# Shaping a nanobody against a META domain protein

The starting design is a 118-residue nanobody that sits against strands and loops of a META domain-containing protein from Gammaproteobacteria. All structures and effects on binding described here come from computation, and none from experiment.

Target sequence: MNKQIVGCIIVLLLSGCQSMSSGDNLRSFILGDWQVESVMGTPTVVSPANLSFLAGGKIAGNNSCNNFFGSYTVEGDKVKLMPAGSTRMMCPESLMRQAGLIDKAMPLVATAEMKTDNLEFLDSAGKSIFILNKL

Starting nanobody: ELQLVESGGGLVQAGGSLTVSCAASGFTVSDYFMGWSRQAPGKERELVAYINPRGRTKYEDTVKGRFTISRDNAKNTLYLQMNSLKPEDTAMYYCARYALRPDQTTYWGQGTQVTVSG

Folding the sequences together gives this model.
Amino acid sequence: MNKQIVGCIIVLLLSGCQSMSSGDNLRSFILGDWQVESVMGTPTVVSPANLSFLAGGKIAGNNSCNNFFGSYTVEGDKVKLMPAGSTRMMCPESLMRQAGLIDKAMPLVATAEMKTDNLEFLDSAGKSIFILNKL
Amino acid sequence: ELQLVESGGGLVQAGGSLTVSCAASGFTVSDYFMGWSRQAPGKERELVAYINPRGRTKYEDTVKGRFTISRDNAKNTLYLQMNSLKPEDTAMYYCARYALRPDQTTYWGQGTQVTVSG
């Protein structure tokens, strides 16, 4: 409500409220540590799997078994994950399979949707690739 | 000094219940990804339950519905309530503060033995 505020100041406030592009919102929203809830439509088994988005376009985390690092970019709602290296530990078979799914999924990410404490990554066709919960 | 001290293990009959505790010092439990892992003789250590900083929990499938992870922030203590125990739950139970990034270290307690007979 408050069309009075909308009529005089809200034109500027609405412009101010919408002056942040979705890329600026996503760029700040994505920062931090995110627990992997699902990967390529499969709920994760109990594991330390996470994606961590750091300042300067750096990504790090754990794929269920191995620590990894790399870079990422955000442009509008577009996201590109570029993993570069990882450790090479051996883990139980279920964690190794999940690690393989997470590794395969990262380069497929094309866009993101923000929710309160939830981040969904999608491929170029709009298929869900990751569901992440804020840590 | 960072410490994790487990206690409350023991011998229990199948179908019984037991609570193990992990007293933490040197850091605040609620700020970290905390969990319980177990290691049976001749087997690899496995994560059975975690609780994250926002209070979300997850359980390994074979313990889901029987085990409950919780924390008491005033006591800086992590708990695992284990109900309907089976001989297959026999293991050394470890509390851990898990590393989430390559520049972090996972910290383990020394463990508490749980033995389920019958």
């Amino acid at each position: 409500m408050n069309k009075q505020i909308v009529g005089c100041i809200i034109v500027l406030l609405l412009s101010g409220c919408q002056s942040m592009s979705s890329g600026d919102n996503l760029r700040s929203f994505i920062l931090g540590d995110w627990q992997v809830e699902s990967v390529m439509g499969t709920p994760t088994v109990v594991s330390p799997a996470n994606l961590s988005f750091l300042a300067g376009g750096k990504i790090a985390g754990n794929n269920s078994c191995n620590n990894f690092f790399g870079s990422y970019t955000v442009e509008g709602d577009k996201v590109k994950l570029m993993p570069a290296g990882s450790t090479r530990m051996m883990c139980p078979e279920s964690l190794m399979r999940q690690a393989g799914l997470i590794d395969k999924a990262m380069p497929l990410v094309a866009t993101a949707e923000m929710k309160t404490d939830n981040l969904e990554f999608l491929d170029s066709a709009g298929k869900s690739i990751f569901i992440l919960n804020k840590l | 000094e960072l410490q994790l001290v487990e206690s409350g293990g023991g011998l229990v009959q199948a179908g019984g219940s037991l609570t193990v505790s992990c007293a933490a010092s040197g850091f605040t439990v609620s700020d970290y990804f905390m969990g319980w892992s177990r290691q049976a003789p001749g087997k690899e250590r496995e994560l059975v339950a975690y609780i994250n900083p926002r209070g979300r929990t997850k359980y390994e499938d074979t313990v889901k519905g029987r085990f409950t992870i919780s924390r008491d922030n005033a006591k800086n203590t992590l708990y695992l309530q284990m109900n309907s125990l089976k001989p297959e739950d026999t293991a050394m139970y470890y509390c851990a503060r898990y590393a989430l990034r390559p520049d972090q270290t996972t910290y383990w307690g020394q463990g508490t033995q749980v033995t389920v007979s019958g």

The nanobody's CDR2 loop reaches from target Thr44 and Val46, across Gln35, to the target's last residue, Leu135. CDR1 touches target Pro48, while CDR3 meets target Asp33 and Asn50. Numbering is sequential along each chain, with no antibody scheme, and every mutation is in the binder.

## CDR2 and the neighbouring CDR1

The first mutant combines Arg54Glu, Arg56Tyr and Tyr59Gln. Binder Arg54 forms a salt bridge with target Asp117 and a hydrogen bond to the backbone of target Lys134. Arg56 rests against target Asn133, and Tyr59 grazes target Val46.

The mutant ranks far lower than the start and cannot be placed reliably on the target. Glutamate may repel target Asp117, although the three mutations are not separated here.

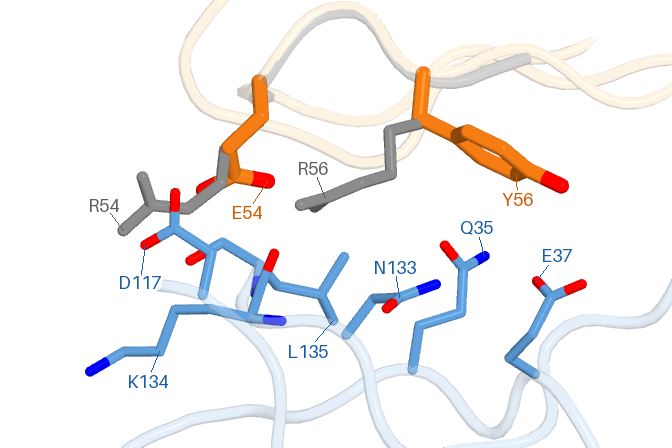
Arg54Glu and Arg56Tyr overlaid on the earlier pose, with old side chains gray, new ones orange, and target residues including Asp117 and Asn133 blue. These views use one predicted model apiece and draw its polar contacts as dashes; the text goes by what most predictions agree on, which may be fewer bonds.

Tyr32Ser replaces a CDR1 ring that has no lasting contact with the target. The modelled interaction gets stronger, making this the best design so far. Serine makes no steady contact either. Elsewhere, binder Leu100 gains contact with target Asp33 and binder Arg54 loses its backbone hydrogen bond, so the benefit may be indirect.

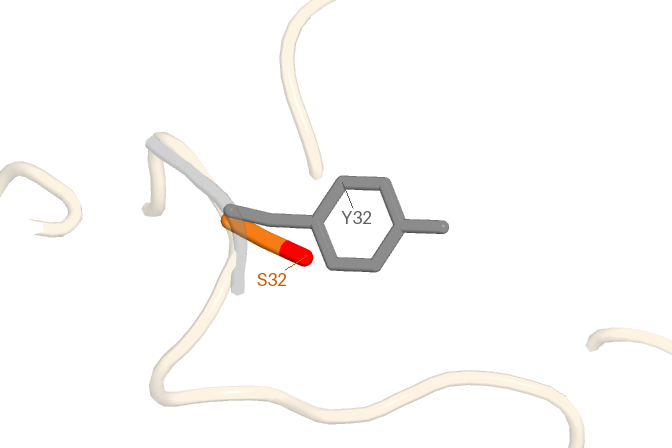
Tyr32Ser, with no target residue near enough to draw.

Lys58Tyr changes a CDR2 lysine that hydrogen-bonds to both the backbone and side chain of target Thr44 and lies against target Val46. The result is a large predicted loss, with no dependable pose. A rigid ring probably cannot reproduce the reach and hydrogen bonding of the flexible, positively charged lysine.

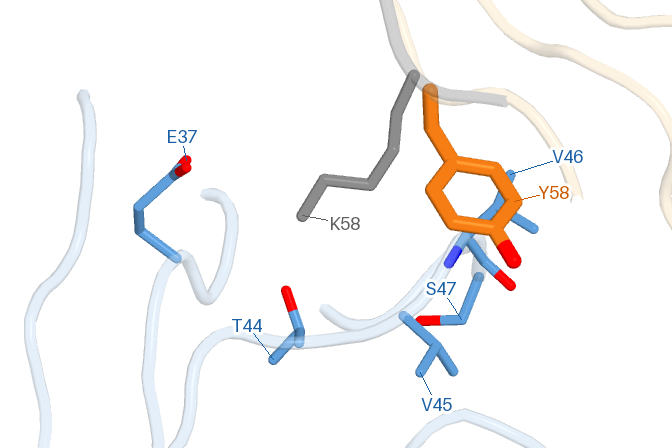
Lys58Tyr overlaid on the earlier pose beside target Glu37, Thr44 and Val46.

Tyr50Asn shortens a side chain that hydrogen-bonds to target Gln35 and presses against it and target Val46. Predicted affinity is higher, and the mutation is kept. The asparagine still touches Val46 but bonds to the backbone of target Ser47, while binder Lys58 gains a salt bridge with target Glu37. Removing the ring may let CDR2 settle more comfortably.

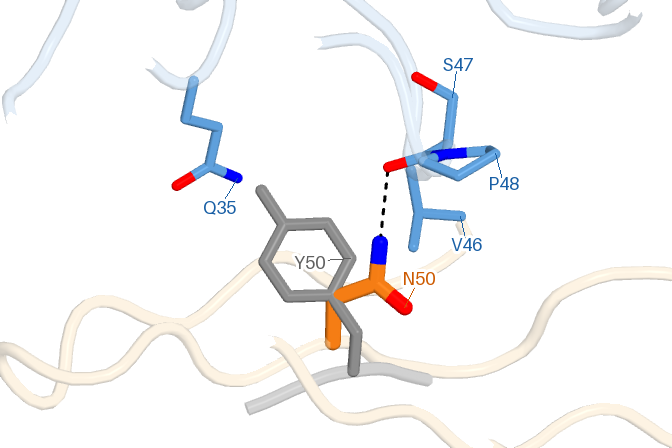
Tyr50Asn with target Gln35, Val46, Ser47 and Pro48.

## The base of CDR3

Thr106Asp adds a negative charge at a position with no steady target contact. This mutant ranks lower than the best design so far and is set aside. Aspartate also finds no partner on the target, so the contacts do not explain the result.

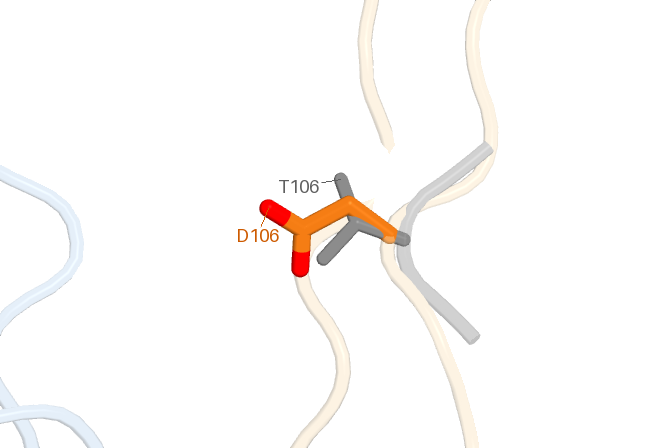
Thr106Asp, with no target residue within drawing range.

## The surface around target Gln35

Asn50Asp, Arg56Leu and Lys58Ser come together. Binder Asn50 contacts target Val46 and Ser47, Arg56 touches target Asn133, and Lys58 engages target Glu37, Thr44 and Val46.

The combination is predicted to impair binding severely, and its placement is uncertain. Serine cannot keep the salt bridge, and the loop loses two positive charges and gains a negative one near target Glu37. Either effect could contribute.

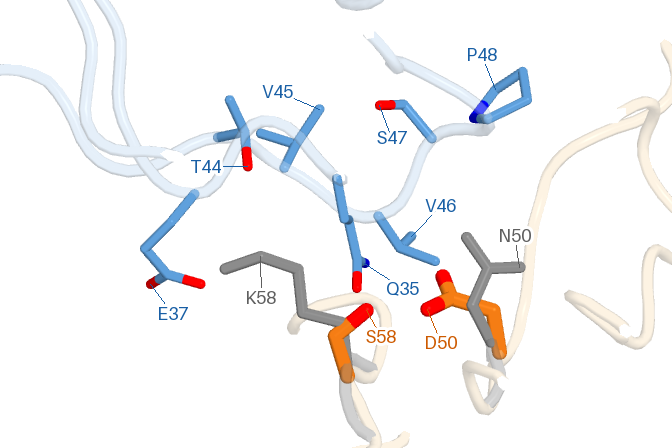
Lys58Ser and Asn50Asp overlaid on the earlier pose near target Glu37, Thr44, Val46 and Ser47.

Arg56Ile alters only the residue resting on target Asn133. Predicted affinity is about the same, and arginine stays. Isoleucine touches the same asparagine, which suggests that this contact does not need a positive charge.

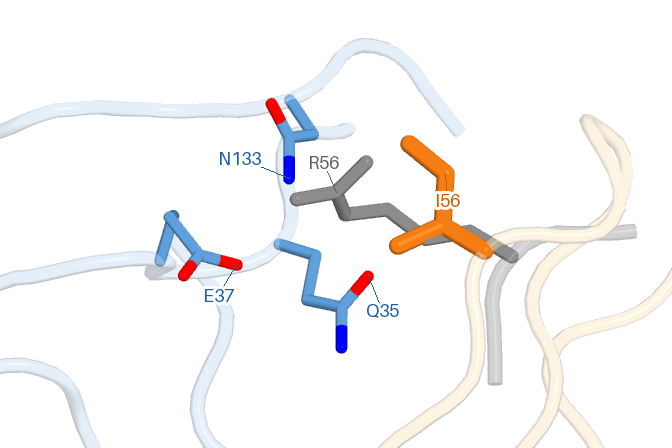
Arg56Ile with target Gln35, Glu37 and Asn133.

Phe33Ser removes a CDR1 ring lying among target Gln35, Pro48 and Leu135. The modelled interaction gets much weaker. Serine only brushes Leu135, and is probably too small and polar to cover the surface that the ring buries.

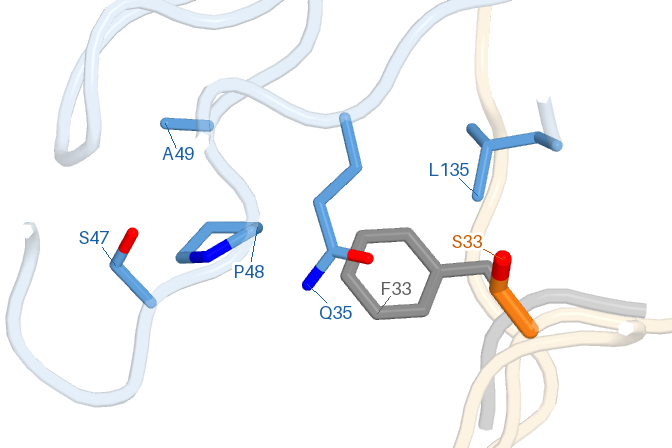
Phe33Ser with target Gln35, Pro48 and Leu135.

In Asn52Met, the outgoing residue hydrogen-bonds to target Gln35 and touches target Leu135. The mutant ranks about level with the best design so far and is not adopted. Methionine leans on both residues without the hydrogen bond. Binder Glu44 and Arg54 gain contacts with target Pro92 and Leu135, respectively, while binder Phe33 loses touch with Gln35. These changes may roughly cancel.

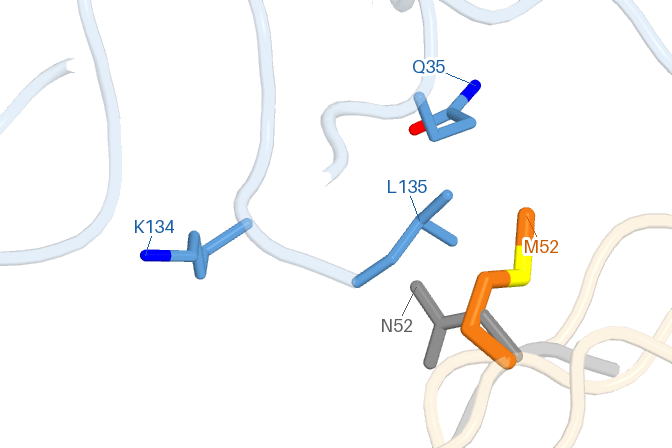
Asn52Met with target Gln35, Lys134 and Leu135.

Phe33Tyr adds a hydroxyl to the ring that meets target Gln35, Pro48 and Leu135. This brings a predicted loss, even though tyrosine keeps those contacts and adds hydrogen bonds to target Gln35 and the Ser47 backbone. Burying a hydroxyl means stripping away its water, a cost that the new bonds may not repay.

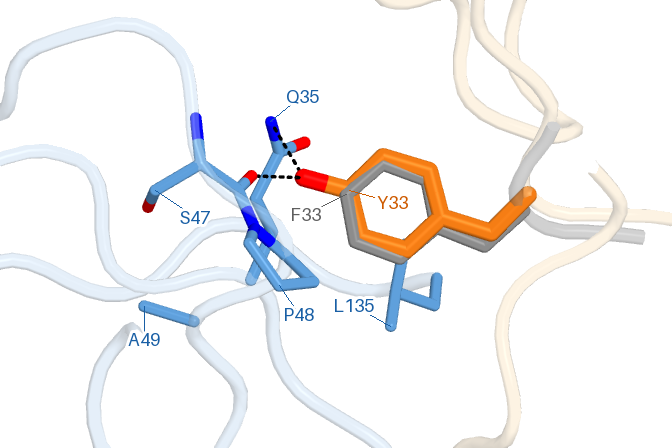
Phe33Tyr with target Gln35, Ser47, Pro48 and Leu135.

The next mutant spans all three CDRs with Phe33His, Pro53Ile and Leu100Gln. Each original residue touches target Leu135. Phe33 also meets target Gln35 and Pro48, and Leu100 meets target Asp33, Asn50 and Ser52.

Predicted affinity is far lower, and no convincing pose emerges. Putting more polar side chains around target Leu135 plausibly spoils a hydrophobic cluster, though no single mutation can be blamed.

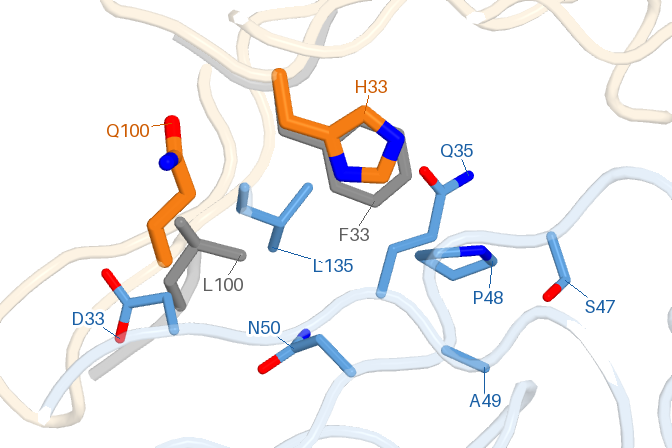
Phe33His and Leu100Gln with target Asp33, Gln35, Pro48, Asn50 and Leu135.

## The CDRs along target Val46 to Asn50

Asp31Thr, Thr105Pro and Thr106Asp change one CDR1 and two CDR3 residues, none in steady contact with the target. Together they yield a predicted gain, and all three are carried forward.

The new residues make no steady contacts either, but the pose shifts. Binder Tyr59 forms a backbone-to-backbone hydrogen bond with target Val46, Lys58 bonds to the backbone of target Glu37, and Leu47 reaches target Pro48. In exchange, binder Phe33 leaves Pro48, binder Asn50 loses its bond to target Ser47, and Pro53 loosens from target Leu135.

Proline restricts the backbone and may reshape CDR3, but its role is not isolated. Thr106Asp ranks lower on its own, so its companions may outweigh or alter its effect.

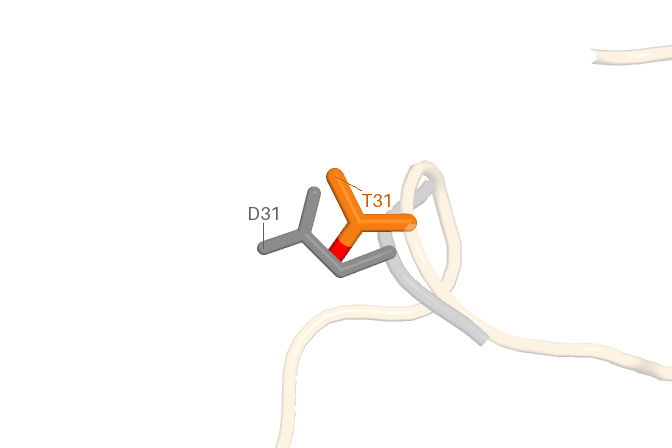
Asp31Thr, with the old binder overlaid on the new pose and no target residue close enough to show.

Asp103Trp replaces a CDR3 residue that hydrogen-bonds to target Asn50 and touches target Pro48 and Asn62. The modelled interaction gets weaker. Tryptophan keeps the Pro48 contact and bonds through its backbone to target Asn67, but the bond to Asn50 disappears, and binder Arg101 and Pro102 lose contacts too. The bulky ring probably disturbs the fit of its neighbours.

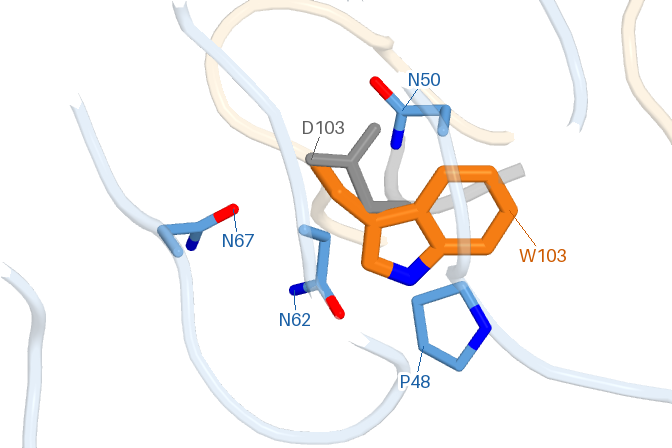
Asp103Trp with target Pro48, Asn50, Asn62 and Asn67.

Another mutant joins Asn50Tyr, Pro53Ser and Pro105Tyr. At this stage binder Asn50 touches target Val46, Pro53 skims target Leu135, and Pro105 has no steady partner.

It ranks far lower. Tyr50 hydrogen-bonds to target Gln35, while Ser53 and Tyr105 add no contacts. The pose shifts and some contacts form elsewhere, but binder Phe33 leaves target Leu135, Leu47 leaves target Pro48, and Arg54 loses its bond to target Lys134. Bulk at position 50 or the loss of either proline could be responsible.

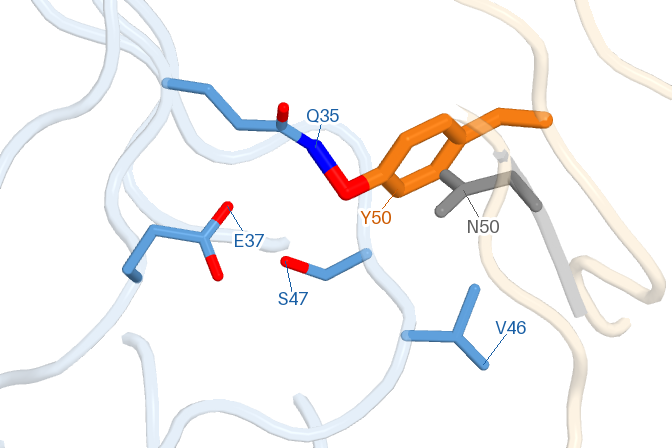
Asn50Tyr in the triple mutant, with target Gln35, Glu37, Val46 and Ser47.

Asn50Tyr is then made alone, again replacing the asparagine beside target Val46. The predicted loss is large, so this mutation suffices to do harm with both prolines intact. Tyrosine touches Val46, but binder Leu47, Arg101 and Pro102 lose close contact with target Pro48, Asp33 and Asn50, respectively. The ring may keep the surfaces from closing, consistent with the earlier predicted gain on removing it.

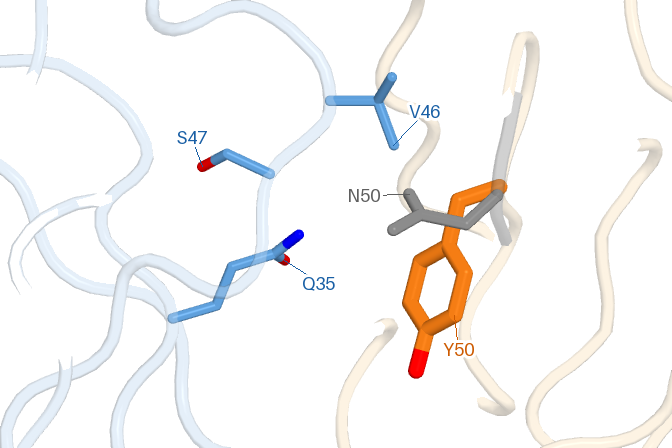
Asn50Tyr alone, with target Gln35, Val46 and Ser47.

Pro102Met changes a CDR3 residue nestled against target Pro48 and Asn50. It is predicted to impair binding greatly. Methionine finds no lasting contact, and binder Arg101 and Asp103 both lose interactions with target Asn50. Proline probably supplies both a compact contact surface and the bend that positions its neighbours.

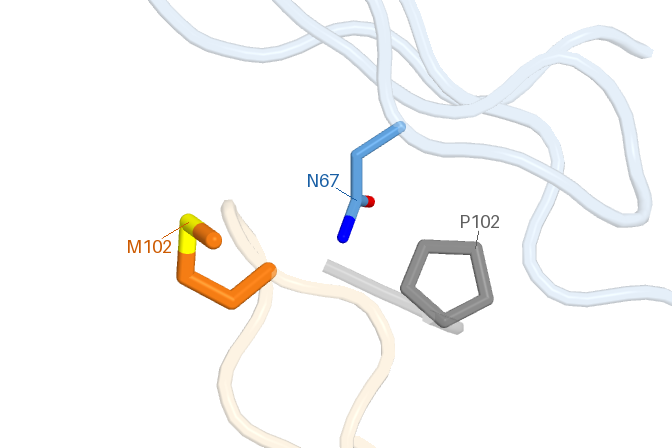
Pro102Met near target Asn67, with the old binder overlaid on the new pose.

## The whole interface

The best design overall carries Asp31Thr, Tyr32Ser, Tyr50Asn, Thr105Pro and Thr106Asp. It ranks far higher than the start, and its interface is confidently predicted. Of the mutated positions, only 50 steadily touches the target.

Final nanobody: ELQLVESGGGLVQAGGSLTVSCAASGFTVSTSFMGWSRQAPGKERELVANINPRGRTKYEDTVKGRFTISRDNAKNTLYLQMNSLKPEDTAMYYCARYALRPDQPDYWGQGTQVTVSG

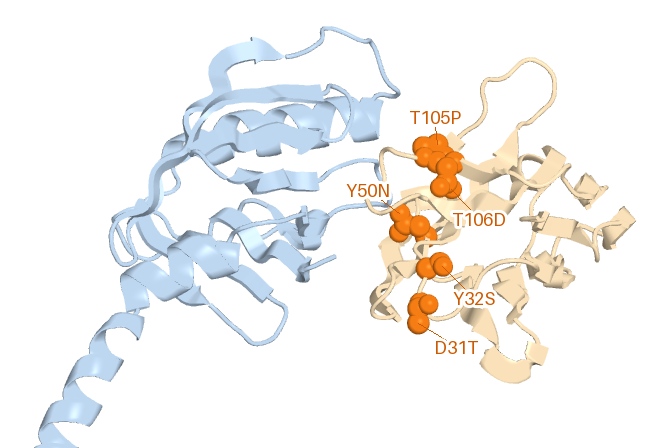
The final complex, with the target pale blue, the binder pale orange and side chains that differ from the start as orange spheres.

The predictions favor a binder with a nonpolar aromatic ring at 33, against target Gln35 and Leu135, and a small neutral residue such as asparagine at 50, beside target Val46. They favor lysine at 58, reaching target Glu37 and Thr44, and proline at 102 followed by aspartate at 103, fitting around target Pro48 and Asn50.

The final model also pairs binder Arg54 with target Asp117, Arg101 with target Asp33, and Leu100 with target Leu135, although none is tested alone. Binder positions 52 and 56 tolerate methionine and isoleucine, respectively, without predicted benefit, while CDR residues outside the contact surface offer room for gains.

The changes to avoid, by these predictions, are shrinking the ring at 33 or giving it a hydroxyl, placing bulky aromatics at 50, 58 or 103, and trading Pro102 for a flexible side chain. Combinations that strip positive charge from CDR2 near the target's acidic residues are also disfavored.